A glutamine on one helix of the target sat in the middle of this binding site, where side chains and backbone from the binder gathered around it. The target was a four helix bundle protein from Bacteroidota, possibly a single domain of it, and the binder was a nanobody of 116 residues. Nothing here was measured: every structure and every effect on binding is a computed prediction.

Target sequence: MRNFKKYDIWKLSHALTLNIYQITQEFPSKERFQIISQMQRAAYSIPSNISEGAGRQSDKEFNRFLQYSLGSAHELEYFILLSKDLSYIDEKTYIQIDQRINILKSKMYSLSQRLIGG

Starting nanobody: QVQLVESGGGLVQPGGRLRLSCAASGFTGPLQYVQWYRQSPGTERELVAAIVVEVSIADYGDSVKGRFTISRDNAKTTVYLEMNSLKPEDTATYYCSALYGARTYWGRGTQVTVSS

Modelled complex:
Amino acid sequence: MRNFKKYDIWKLSHALTLNIYQITQEFPSKERFQIISQMQRAAYSIPSNISEGAGRQSDKEFNRFLQYSLGSAHELEYFILLSKDLSYIDEKTYIQIDQRINILKSKMYSLSQRLIGG
Amino acid sequence: QVQLVESGGGLVQPGGRLRLSCAASGFTGPLQYVQWYRQSPGTERELVAAIVVEVSIADYGDSVKGRFTISRDNAKTTVYLEMNSLKPEDTATYYCSALYGARTYWGRGTQVTVSS
Repeated sequence: MRNFKKYDIWKLSHALTLNIYQITQEFPSKERFQIISQMQRAAYSIPSNISEGAGRQSDKEFNRFLQYSLGSAHELEYFILLSKDLSYIDEKTYIQIDQRINILKSKMYSLSQRLIGG
Repeated sequence: QVQLVESGGGLVQPGGRLRLSCAASGFTGPLQYVQWYRQSPGTERELVAAIVVEVSIADYGDSVKGRFTISRDNAKTTVYLEMNSLKPEDTATYYCSALYGARTYWGRGTQVTVSS
């Protein structure tokens, strides 16, 4: 049985999720049910899908949930760019978060390749 | 009054080593995410290394992988960059950057010069 808390991708994505909640607190309240909601959902979906996948019996099923996590990471990447273009976050914050997302995607891709058996 | 201060830069021979420090003051808690960037005149800023401080998980730019190591102290208020096997192309101003809460903070930079 896999322990999802031991995976670097889970640790990284959970930490990222906490920071997205902090960042979106500064967004205009008119976005509460729009970009704020969507960004938070995309963010927490990453570690949530890793956790669910780690509970599955087979590597094939685990990989299916990793693909859901990768999809959510792509969605979050878009919303961070949108947030920068709407001036809700500054350029420096965008660069840092974008880099974290790309590092996370790379590590999830690497695990996915190992689960497929290469 | 939050502040990041880099130190440890200097002049070093090729093949040498340096240890850079990024010290935080005025923060109400430990650092969360810290990156080292570098920039040489006439070039774009390059990501050198990053660490998610709470979990001590690091990543590196391809040009420094295997030569540089990023780490942090137990209090998570100082982040280090150990630079080994230094090359002339590592010559740059090195900046630390920290994401804390909803904001990104930058130090003023420290100069590293690798020359014979």

Residues are numbered sequentially along each chain, with no antibody numbering scheme. The glutamine was target Q96, which accepted or donated hydrogen bonds with binder Q35 in CDR1, binder S97 in CDR3 and the backbone of binder L99. CDR2 lay against target D8, K11, L12 and I103. Each mutant was built from and compared with the current lead, at first the starting nanobody.

The first mutant carried I57L in CDR2, where the isoleucine rested against target D8, K11 and L12. For this variant, the predicted strength of binding shrank. The complex could not be modelled reliably, so the leucine's contacts were unknown. Leucine branches one carbon farther from the backbone than isoleucine, and that shape may have suited the patch less well.

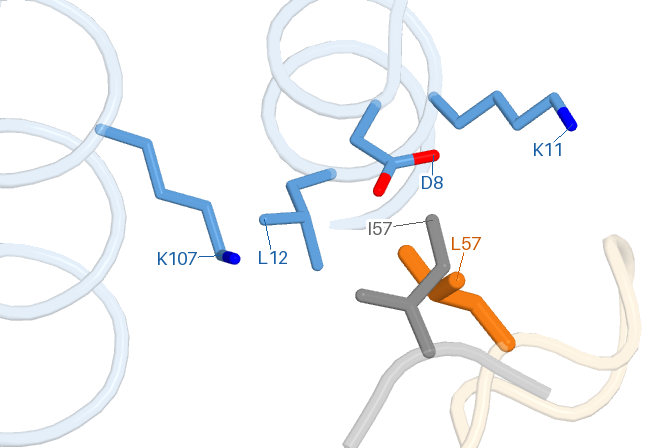
I57L beside target D8, K11, L12 and K107, with the old side chain gray, the new one orange and target residues blue. Only one of the repeated predictions is pictured each time, with dashes for its possible hydrogen bonds; only those that persist from model to model count as bonds in the text.

The mutation Y33R replaced a CDR1 tyrosine that lay against target Q96 and R100. Predicted affinity following Y33R turned out far lower. No dependable binding arrangement emerged. A likely reason was repulsion, since the mutation brought a positive charge next to target R100.

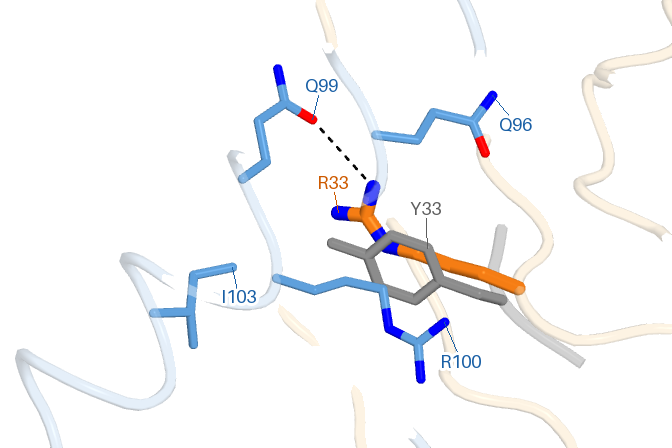
Y33R with target Q96, Q99, R100 and I103.

Another mutant combined G29S, at a CDR1 glycine without lasting target contact, with I57L, at the isoleucine beside target D8, K11 and L12. When it came to this pair, modelled binding got much worse, and the binder's placement was uncertain. The drop exceeded that of I57L alone, so the serine may have added a cost in this setting.

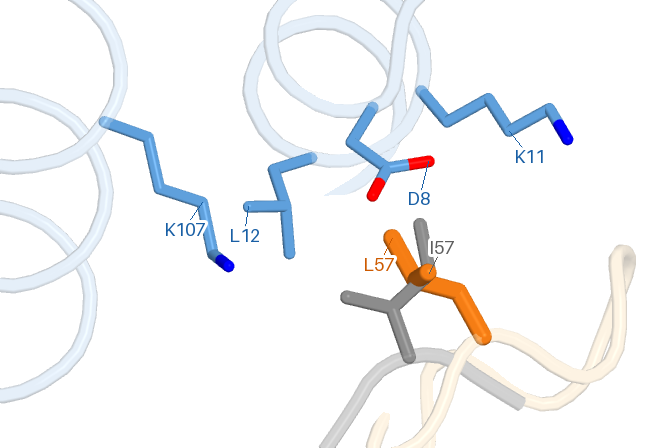
The I57L mutation of the pair, with target D8, K11, L12 and K107.

D59L exchanged a CDR2 aspartate that leaned on target I103. With D59L, the binder was expected to hold the target less avidly. The leucine still touched I103, and the backbone of binder A102 gained a hydrogen bond to target T93, but framework L47 lost touch with target Q99. A greasier neighbor for I103 did not help, perhaps because target K107 nearby favored an acid.

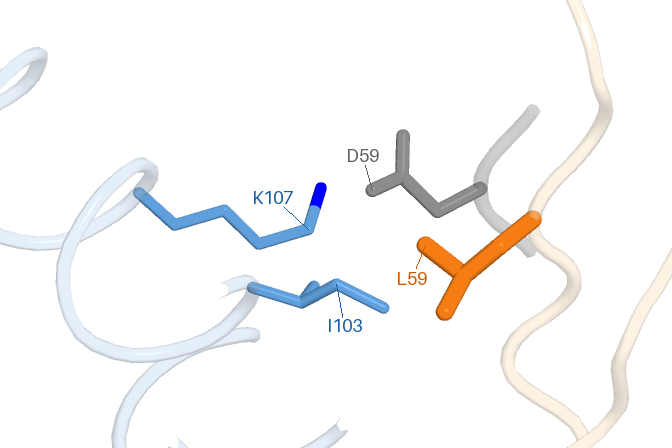
D59L with target I103 and K107.

A102V enlarged a CDR3 alanine that sat against target E26. With A102V in place, the target was predicted to be engaged worse than by the current lead. The model gave no trustworthy view of the new contacts. Valine adds two methyl groups close to the backbone, and there may have been too little room for them.

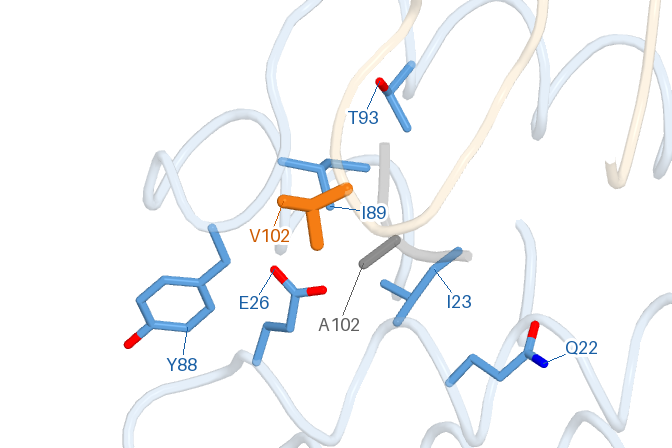
A102V among target Q22, I23, E26, Y88, I89 and T93.

G101E and A102V were then made together in CDR3, where the glycine grazed target Q22 and I23 and the alanine met target E26. With both mutations, the computed affinity fell sharply, and no clear docking position was found. This was a deeper loss than for A102V alone. The glutamate may have crowded the loop or been repelled by target E26.

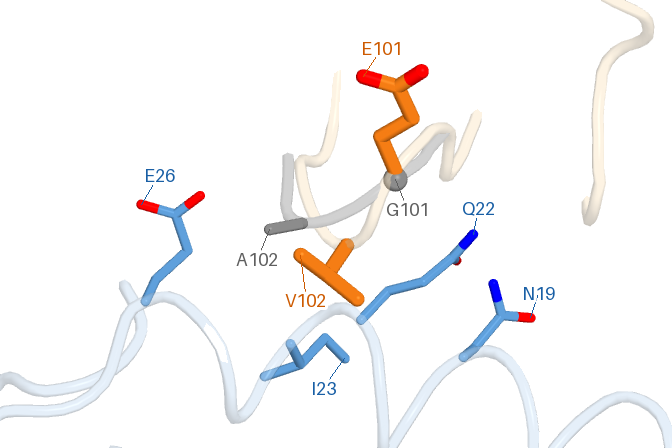
G101E and A102V, laid onto the current lead's pose, with target N19, Q22, I23 and E26.

The next mutant paired T28K in CDR1 with A58T in CDR2. The threonine had no persistent target contact, and the alanine only brushed target K107. For this variant, the predicted strength of binding declined. The complex was too uncertain to read, and the old contacts offered no explanation or way to divide the effect.

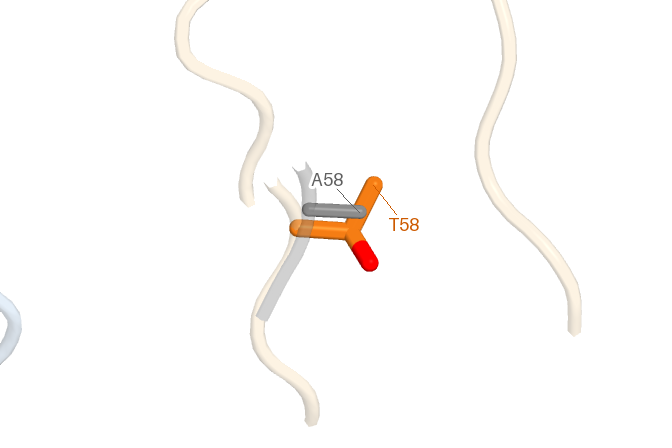
The A58T mutation of the pair, with no target residue close enough to be drawn.

S97F and G101I both added bulk to CDR3. The serine had hydrogen-bonded to target Q96, and the glycine had lightly touched target Q22 and I23. Modelled affinity following these mutations turned out much lower, with no reliable complex. Phenylalanine cannot replace the serine's hydroxyl bond, and isoleucine restricts a backbone that glycine leaves flexible, so either could have been responsible.

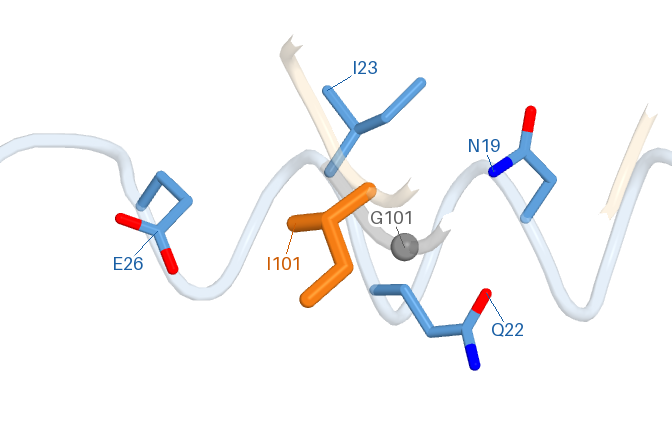
The G101I mutation of the pair, with target N19, Q22, I23 and E26.

A102L returned to the CDR3 alanine beside target E26. When it came to A102L, predicted binding got far worse, and the leucine's contacts could not be established. Valine had been costly and the larger leucine was more so, a trend that suggested a tight space for this side chain.

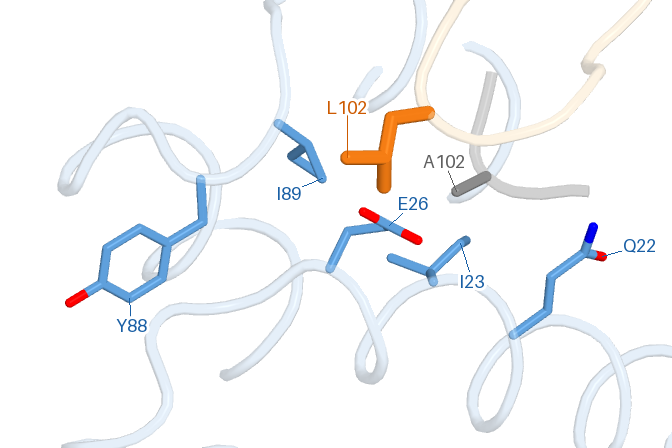
A102L among target Q22, I23, E26, Y88 and I89.

I57N put a polar amide in place of the CDR2 isoleucine that touched target D8, K11 and L12. With I57N, the binder was expected to bind about as before, and the current lead stayed. Of those partners, the asparagine kept only L12. Elsewhere, binder E54 reached target L18, binder V55 reached target A15, and binder Q32 settled against target Q22 while losing its hydrogen bond to target N19. Binder L47 and D59 parted from target Q99 and I103, respectively. The interface seemed to have shifted, with gains offsetting losses.

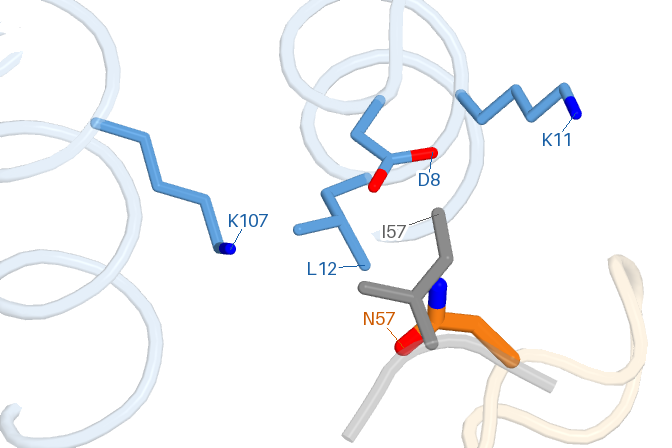
I57N with target D8, K11, L12 and K107.

G29S and L31G changed two CDR1 residues, neither in regular contact with the target. With both in place, the target was predicted to be engaged better than by the current lead, so this mutant took over and both mutations were carried forward. Neither new residue made a steady contact. However, binder D59 gained a salt bridge to target K107, while binder L99 left target I97. The effect was probably indirect, as moving a glycine changes where a loop can bend, and neither mutation could be credited alone.

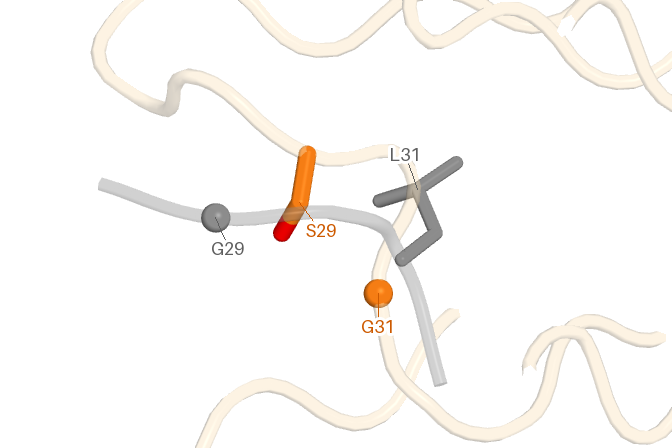
G29S and L31G, with no target residue close enough to be drawn.

I57L was tried on this new background, where the isoleucine still lay against target D8, K11 and L12. With I57L, the computed affinity fell steeply. The leucine kept D8 and L12 but lost K11. Binder V52 also lost target L12, binder V55 lost target K11, and a backbone hydrogen bond between binder S97 and target Q96 disappeared. The altered branching apparently unsettled both CDR2 and the center of the site.

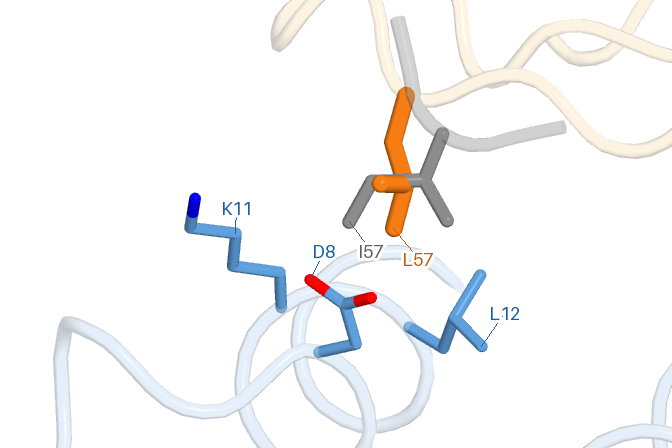
I57L with target D8, K11 and L12.

T28K was next made alone, at the CDR1 threonine that had no stable target partner. For this variant, the predicted strength of binding remained about the same, and the mutation was not kept. The lysine found no partner either. This hinted that A58T had caused the earlier pair's loss, although the backgrounds differed.

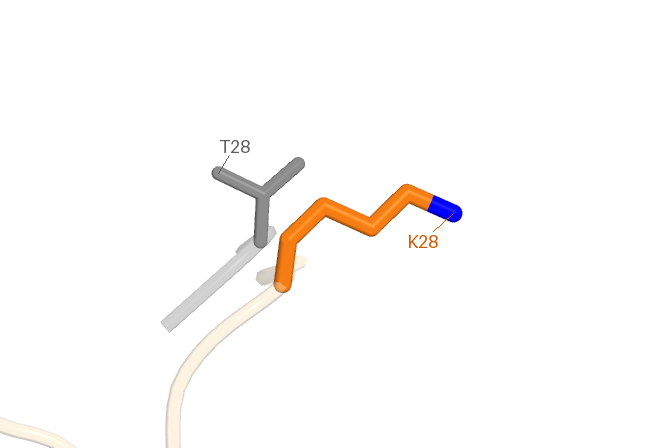
T28K, with no target residue close enough to be drawn.

D59V replaced the CDR2 aspartate, which by now both touched target I103 and paired with target K107. Predicted affinity following D59V turned out lower. The valine retained I103 but could form no salt bridge, and binder V55 lost contact with target K11. Together with D59L, this suggested that a carboxylate suited the spot better than a hydrocarbon, although D59L had lost ground even before a steady bridge appeared.

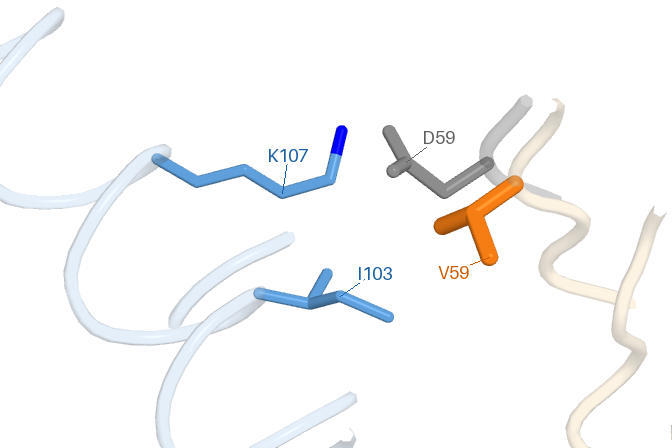
D59V with target I103 and K107.

I57T shortened the CDR2 isoleucine lying against target D8, K11 and L12 and gave it a hydroxyl. When it came to I57T, modelled binding got much worse, leaving no credible arrangement to inspect. Threonine kept isoleucine's branching and leucine its greasiness, yet both fared poorly, while asparagine had been tolerated on the starting background. No single property explained the series, so the exact fit probably mattered.

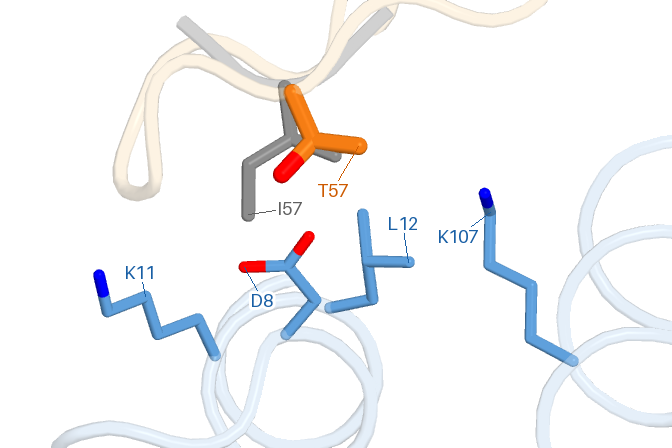
I57T, laid onto the current lead's pose, with target D8, K11, L12 and K107.

Y33E placed an acid at the CDR1 tyrosine that rested on target Q96 and R100. With Y33E, the binder was expected to hold the target more avidly, and this mutant became the current lead. The glutamate lay along R100 and formed a salt bridge with it, while its backbone hydrogen-bonded to Q96. Binder Q35 also gained a hydrogen bond to the backbone of target Q96. Since arginine here had been so damaging, charge complementarity was the likely reason.

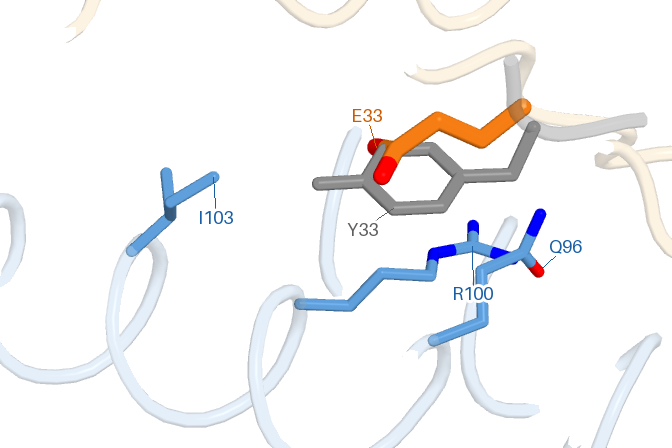
Y33E with target Q96, R100 and I103.

The best design overall carried G29S, L31G and Y33E. It was predicted to bind far better than the starting nanobody, although its modelled interface was only moderately certain.

Final nanobody: QVQLVESGGGLVQPGGRLRLSCAASGFTSPGQEVQWYRQSPGTERELVAAIVVEVSIADYGDSVKGRFTISRDNAKTTVYLEMNSLKPEDTATYYCSALYGARTYWGRGTQVTVSS

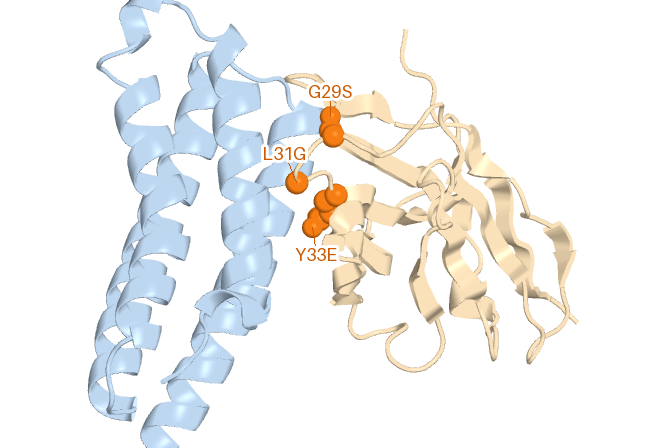
The whole final complex, with the target pale blue, the binder pale orange and side chains that differ from the start as orange spheres.

For this target, the predictions favored acids facing its positive charges: binder E33 at target R100 and binder D59 at target K107. Target Q96 was served by hydrogen bonds from binder Q35 and the backbone of binder E33. In the final model, the CDR1 backbone at P30 and G31 also bonded to target N19 and R100, respectively.

Around this polar center, the models favored close fit. Binder I57 covered target D8, K11 and L12, with binder V52 alongside, and binder L99 and the small A102 both met target I23. Binder T104 hydrogen-bonded to target T93, while framework Y37, L47 and W106 rested against target I95, Q99 and K92, respectively, though these were never varied. The predictions argued against arginine at binder position 33, leucine or threonine at 57, hydrophobic replacements at 59 and added bulk at 102, and, less certainly, against replacing binder G101.